# Mutations in a nanobody modelled against an HNH domain-containing protein

The starting design is a 122-residue nanobody (VHH) whose three CDR loops all meet the target, an HNH domain-containing protein from Comamonas. All structures and binding outcomes here are computational predictions, not experimental measurements.

Target sequence: MYPLQTLRKSAFKAQNGCCFYCSLPMWENNDQAAFACRFKIPKKLTPWCQSTAEHLRAQQDGGKDVRENIAAACRFCNTKRHQGRTDRAPSPEQYRARIQRLVAQGKWHPALPALTASGWPSPMRLTHRR

Starting design: QVQLQESGGGLVQAGGSLRLSCAAAGRTWLVHLMGWFRQAPGKEREFVGTMILVFERAYYADSVKGRFIISRDNAKNTVYLQMNSLKPEDTAVYYCAASDRLFSLDEEYDYWGQGTQVTVSS

Co-folded model of the target and the binder:
Amino acid sequence: MYPLQTLRKSAFKAQNGCCFYCSLPMWENNDQAAFACRFKIPKKLTPWCQSTAEHLRAQQDGGKDVRENIAAACRFCNTKRHQGRTDRAPSPEQYRARIQRLVAQGKWHPALPALTASGWPSPMRLTHRR
Amino acid sequence: QVQLQESGGGLVQAGGSLRLSCAAAGRTWLVHLMGWFRQAPGKEREFVGTMILVFERAYYADSVKGRFIISRDNAKNTVYLQMNSLKPEDTAVYYCAASDRLFSLDEEYDYWGQGTQVTVSS
Repeated sequence: MYPLQTLRKSAFKAQNGCCFYCSLPMWENNDQAAFACRFKIPKKLTPWCQSTAEHLRAQQDGGKDVRENIAAACRFCNTKRHQGRTDRAPSPEQYRARIQRLVAQGKWHPALPALTASGWPSPMRLTHRR
Repeated sequence: QVQLQESGGGLVQAGGSLRLSCAAAGRTWLVHLMGWFRQAPGKEREFVGTMILVFERAYYADSVKGRFIISRDNAKNTVYLQMNSLKPEDTAVYYCAASDRLFSLDEEYDYWGQGTQVTVSS
């Protein structure tokens, strides 16, 4: 049993199920169908919302499989970070800042339009809408 | 863990403006809300406003709505409180606070700054 899956699950819990990069909700394990229902996301888009393990410092740079170095990131952010320029990946901080700028503009994640239309996030669980 | 440091407090005349900053350091990816509270002498700490960071969407207490504006610089992990049309009753220590939850504007904020004094003279 590899500790990486355990570290990912721990990071997922610590992050309240939100992606390290885009801060959008993720699913893990067998929760895909419940996730799609809860957030009204088309099932074909939910694979992009799956939680993955992310090394903040790469193993080749001395990063270890330890809690401090493992974050939970959605598959879309993970996949996009490693596309294109393979020898010049941005730092986690630079990448996160870019992604959050795009999400604030209503861009980036394919599931964002559906998630926004579902009313997430609600700032108050007990808030009454008028 | 996350550390918050406020700056920008000071003395200003009524009707004036002031801009507070709150810089976050550490495990900033745990933070989903960053906001402002204030405590006037002899009063309880009160909510001023907060921002859902990923959407840059801000919410305000009624007493400051229309006068105060929260903004962020995500490259610097910093939020700002632009305070306009200041009144003597805005005099308080202003605290930056951050939460790792998206569902509570006025419940537990897990991380707090040390506070910065804002004094509005008449």

Numbering is sequential along each chain, and residues belong to the binder unless marked as the target's. CDR1 lies against target Q15, C18, F20 and R96. CDR2 covers target S23, V103, A104 and the W120–P123 loop, while CDR3 reaches target N16, W120 and M124. Framework R72 hydrogen-bonds to target Q100, close to the like-charged target R96.

## Step 1: F55L+F103Y+E107A

The F55L+F103Y+E107A variant is predicted to bind far more strongly than the start. In CDR2, F55 lies against target L112, W120 and P121, whereas the smaller L55 meets target V103 and P121, and neighbouring V54 trades target V103 for W120. Leucine may fit this nonpolar patch better. In CDR3, Y103 gains a backbone hydrogen bond to target M124, and position 107 has no lasting contact either way. Credit cannot be divided, and all three mutations enter the running best.

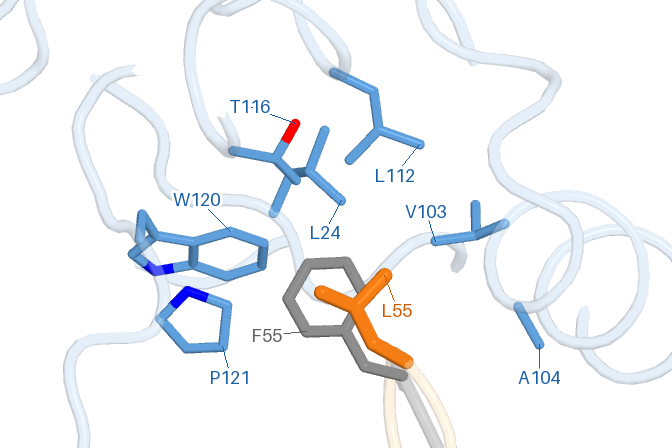
F55L near target V103, L112, W120 and P121, with the old side chain gray, the new one orange and target residues blue. Here and below, any dashes link polar atoms that lie close in one sampled model; the text goes by what most predictions agree on, which may be fewer bonds.

## Step 2: T28Y+L30I+A58T

Between the running best and T28Y+L30I+A58T, the better predicted binder is the variant. In CDR1, T28 only grazes target R96, but Y28 rests against it, as suits an aromatic ring beside arginine. I30 keeps target Q15 and adds A14, while position 58 stays off the interface. Elsewhere, Y103 gains a backbone hydrogen bond and E108 a salt bridge, both to target R125. All three mutations are carried forward.

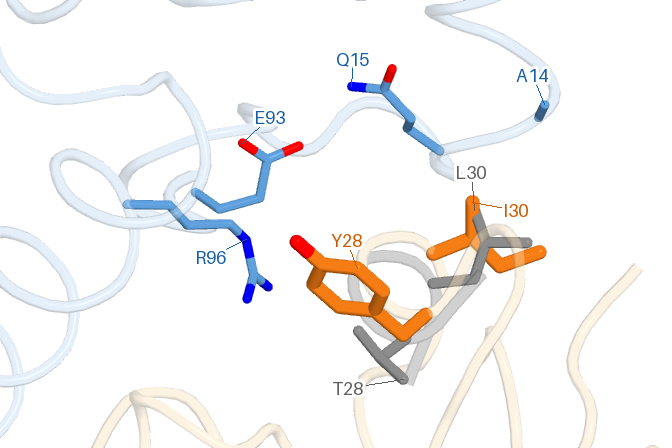
L30I and T28Y near target A14, Q15, E93 and R96.

## Step 3: L55M+D100N+L105V

The binder bearing L55M+D100N+L105V is expected to engage the target about as tightly as the running best. M55 keeps leucine's partners, and N100 retains the backbone hydrogen bond to target N16, suggesting that this position needs no charge. The shorter V105 keeps target L126 but loses P123. The running best stands.

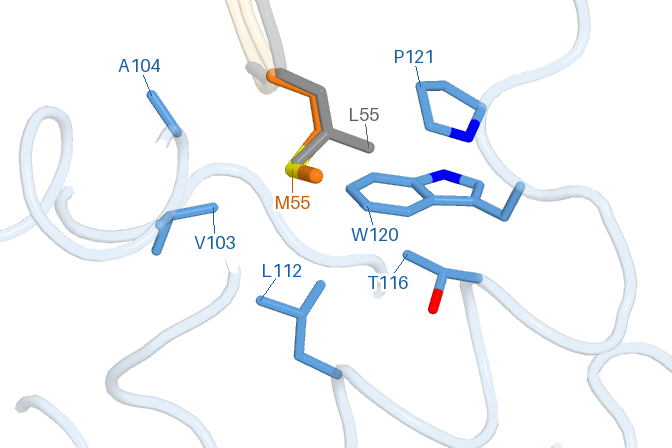
L55M near target V103, W120 and P121.

## Step 4: Y28D+V54M+S104D

For predicted binding, Y28D+V54M+S104D is severely detrimental. No reliable complex emerges, so the new contacts are unknown. Y28D removes the ring on target R96, and S104D adds charge near target R125. V54M lengthens a side chain nestled among target S23, W120 and P121, possibly crowding them.

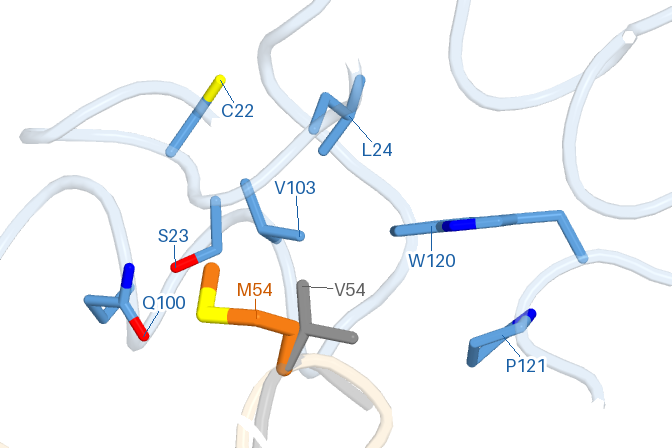
V54M near target S23, W120 and P121, with the variant laid onto the earlier design's pose.

## Step 5: V54Y+Y103R

Following V54Y+Y103R, the binder is predicted to bind far more weakly. Again the model cannot place it with confidence. Tyrosine may be too bulky for the valine's site, and R103 puts a positive charge where Y103 adjoins target M124 and R125. Either could be responsible.

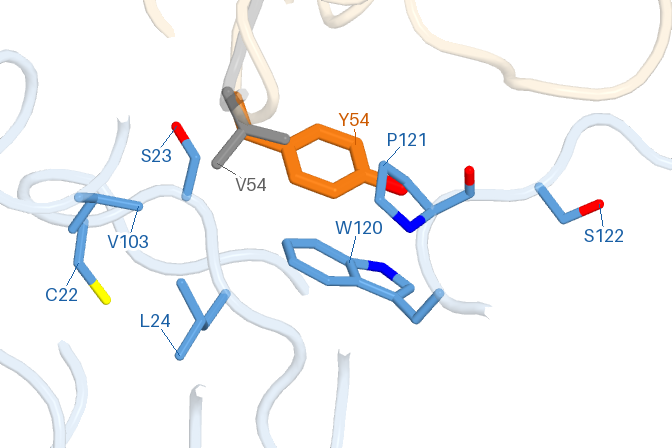
V54Y near target S23, W120 and P121.

## Step 6: W29Q+V54M+D106Y

When W29Q+V54M+D106Y is introduced, the predicted complex is much weaker. Its geometry is uncertain. W29Q removes the large CDR1 ring from target Q15 and F20, while D106 has only marginal contacts to lose. V54M recurs with different companions, adding to the suspicion that its site has little spare room.

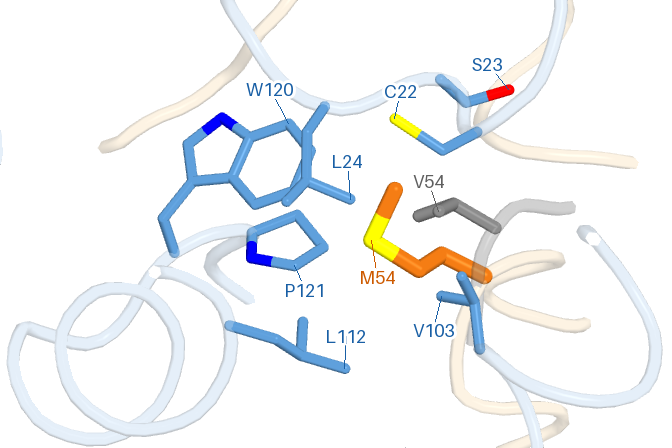
V54M near target S23, L24, W120 and P121.

## Step 7: W29V+I30Y

The W29V+I30Y variant is by far a weaker predicted binder than the running best. V29 gives up target Q15 and F20. Y30 takes over both, adds target C18 and C19, and hydrogen-bonds to the latter's backbone. However, the binder shifts, parting Y28 from target R96 and I52 from target P121. A ring at position 30 apparently does not replace the tryptophan.

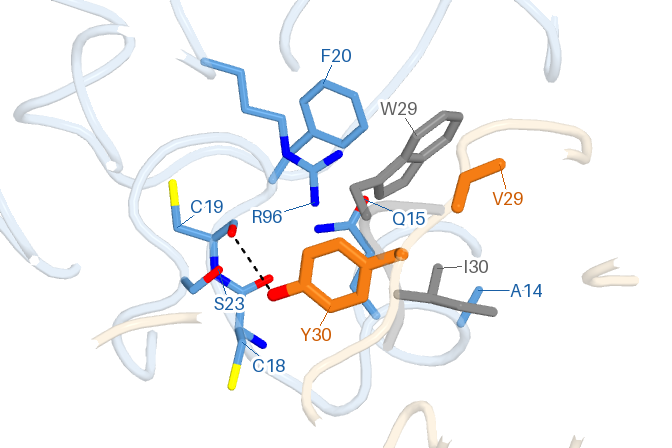
I30Y and W29V near target Q15, C18, C19 and F20.

## Step 8: W29Y+R57Y+R101L

Of the running best and W29Y+R57Y+R101L, the running best is the far better predicted binder. Y29 holds target F20 but not Q15, perhaps because a single ring spans less surface. Y57 gains packing against target P121, and L101, like R101, only brushes target N16. The binder moves, and Y103 loses its backbone bonds to target M124 and R125.

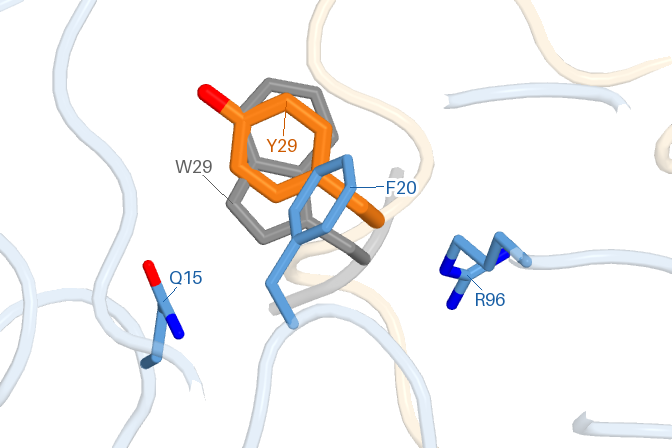
W29Y near target Q15, F20 and R96.

## Step 9: Y28F+H32L+E108D

Bearing Y28F+H32L+E108D, the binder is expected to engage the target far less tightly. F28 still rests on target R96, and D108 keeps the salt bridge to target R125. The visible loss is in CDR1, where L32 cannot match histidine's packing against target C18. So small a difference does not fully explain the drop.

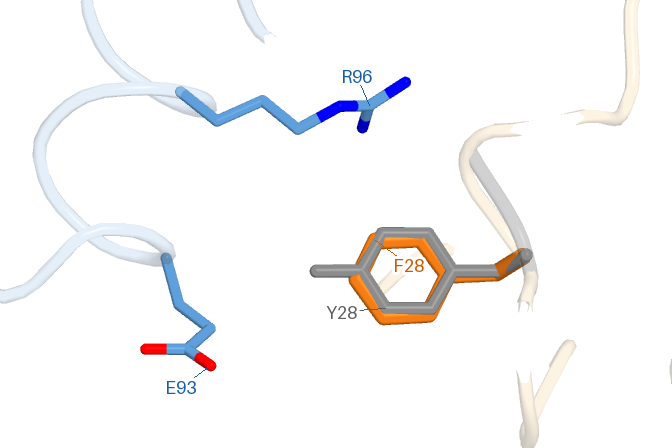
Y28F near target E93 and R96.

## Step 10: E56D+S104I+D106Y

E56D+S104I+D106Y is detrimental to predicted binding. The shorter D56 scarcely reaches target A104, against which E56 packs, and position 104 remains peripheral. Y106 gains packing and a hydrogen bond with target R125, but the binder shifts and Y103 leaves target M124. The new contacts do not appear to compensate.

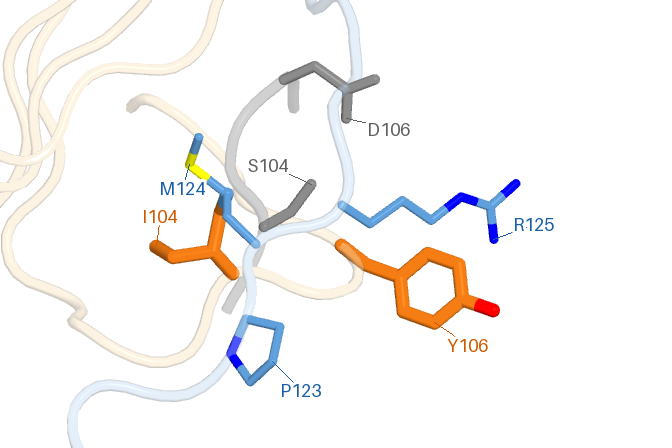
D106Y and S104I near target P123, M124 and R125, with the old binder laid onto the new pose.

## Step 11: L55F+L102F

After L55F+L102F, modelled binding is much weaker. F55 leaves target V103 for S23 and P121–P123. F102 abandons leucine's contacts with target P121 and M124 for target F39 and S118–W120. The two larger side chains seem to displace the binder, which loses its I30–target Q15, H32–target C18 and E56–target A104 contacts.

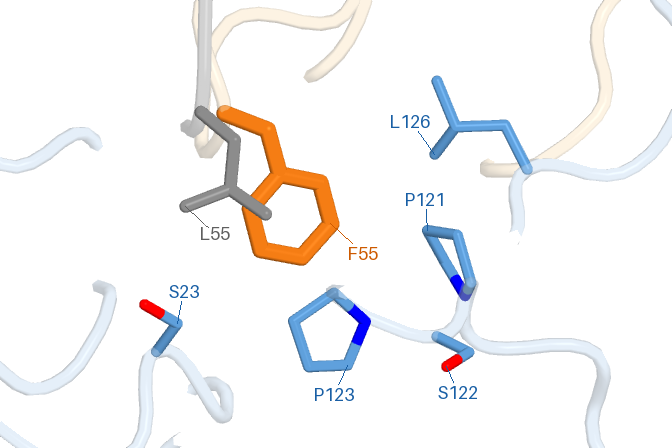
L55F near target S23, P121, S122 and P123, with the old binder laid onto the new pose.

## Step 12: I30Q+Y103W

With I30Q+Y103W, the predicted complex is essentially no different in strength. Q30 keeps only target A14. W103 lacks tyrosine's backbone bonds and just skims target R38 and M124. New contacts, from H32 to the backbone of target Q15 and from Y59 to target P123, may offset these losses. Neither mutation is kept.

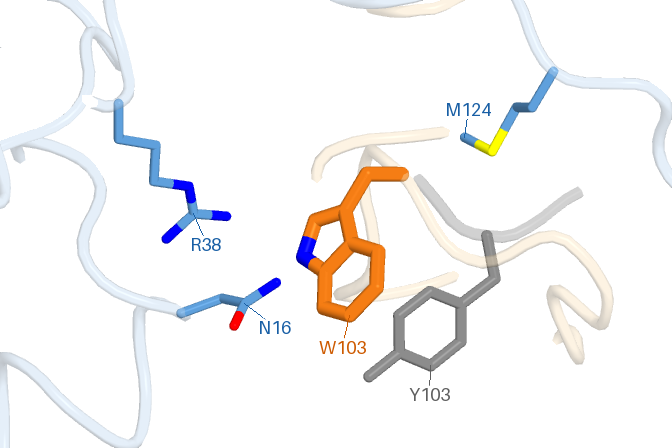
Y103W near target N16, R38 and M124.

## Step 13: Y28F+V54N+L102A

The Y28F+V54N+L102A variant is a much weaker predicted binder than the running best. No dependable pose is found. F28 lacks only tyrosine's hydroxyl, whereas A102 removes most of the side chain that meets target P121. N54 is near valine in size but polar, so its site may require nonpolar character as well as compactness.

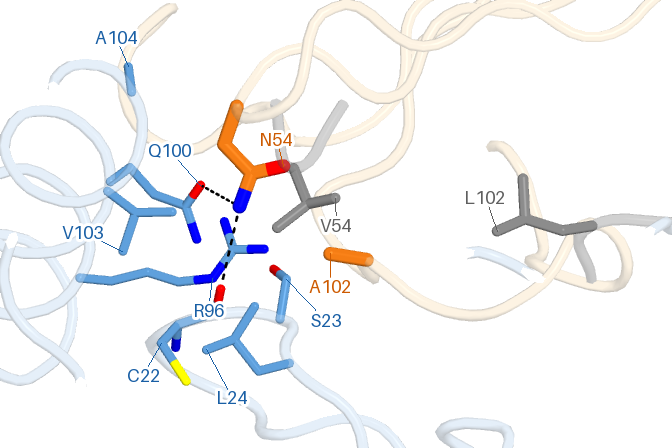
V54N and L102A, with target S23, L24, Q100 and V103 drawn.

## Step 14: L102V+S104L

Between the running best and L102V+S104L, neither is clearly the better predicted binder. V102 loosens its hold on target P121, and L104 stays at the margin, near target M124. Y103 loses its backbone bond to target R125, while H32 gains one to target Q15. This stretch of CDR3 seems to accept modest changes, and the running best is unchanged.

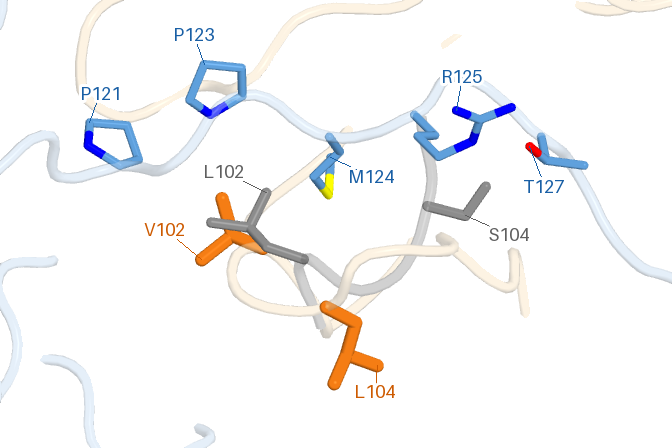
L102V and S104L near target P121, M124 and R125.

## Step 15: I30L+E56G+D100T

The binder bearing I30L+E56G+D100T is expected to engage the target less tightly than the running best. L30 and T100 preserve their predecessors' contacts, but G56 has no side chain to lay against target A104. R72 also loses its hydrogen bond to target Q100, and Y103 loosens from target M124 and R125. Together with step 10, this suggests that length matters at position 56.

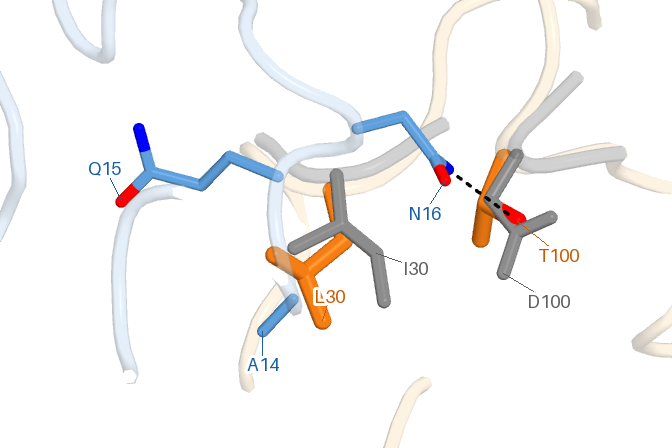
I30L and D100T near target A14, Q15 and N16.

## Step 16: D100T+R101G

For predicted binding, D100T+R101G is beneficial. T100 keeps the backbone bond to target N16, which G101, like R101, hardly touches. The binder resettles: H32 hydrogen-bonds to the backbone of target Q15, L102 meets target N16, and Y103 exchanges target M124 and R125 for W120. Glycine may give CDR3 the freedom to rearrange, although neither mutation is tested alone. Both are kept.

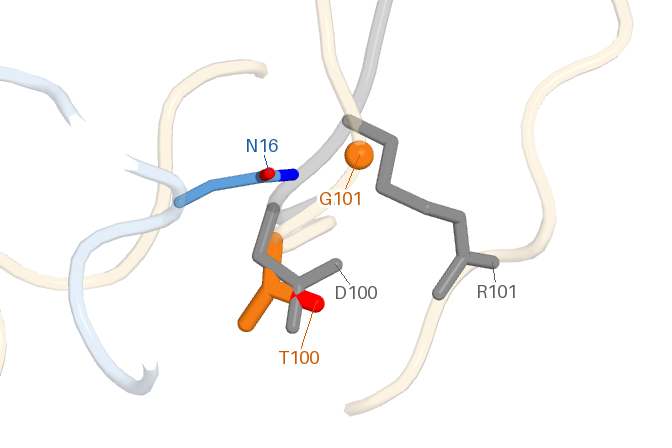
D100T and R101G near target N16.

## The overall best design

The step 16 variant is the overall best. It carries T28Y+L30I+F55L+A58T+D100T+R101G+F103Y+E107A, has a confidently modelled interface, and is predicted to bind far better than the start.

Final design: QVQLQESGGGLVQAGGSLRLSCAAAGRYWIVHLMGWFRQAPGKEREFVGTMILVLERTYYADSVKGRFIISRDNAKNTVYLQMNSLKPEDTAVYYCAASTGLYSLDAEYDYWGQGTQVTVSS

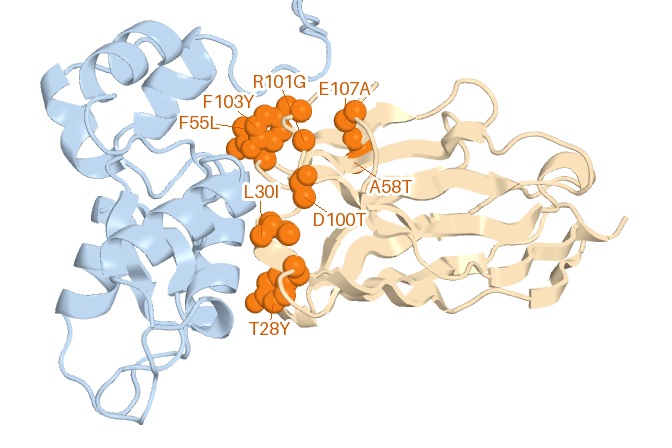
The final complex, with the target pale blue, the binder pale orange and side chains that differ from the start as orange spheres.

## What the target wants from a binder

Because mutations come in groups, preferences at single positions are inferences. In CDR1, the predictions favor tyrosine at 28 against target R96, tryptophan at 29 across target Q15 and F20, and histidine at 32 beside target C18. In CDR2, they favor a compact nonpolar valine at 54 against target S23 and W120, leucine or methionine at 55 between target V103 and P121, and glutamate at 56, long enough to reach target A104.

CDR3 is more permissive. Position 100 bonds to target N16 through its backbone, and threonine followed by glycine is favored there. A medium aliphatic residue suits 102 and an aromatic one suits 103.

The predictions disfavor larger or polar residues at 54, replacement of W29, shortening at 56, and phenylalanines at 55 and 102 together. New contacts are poor evidence of improvement when established ones are lost to make them.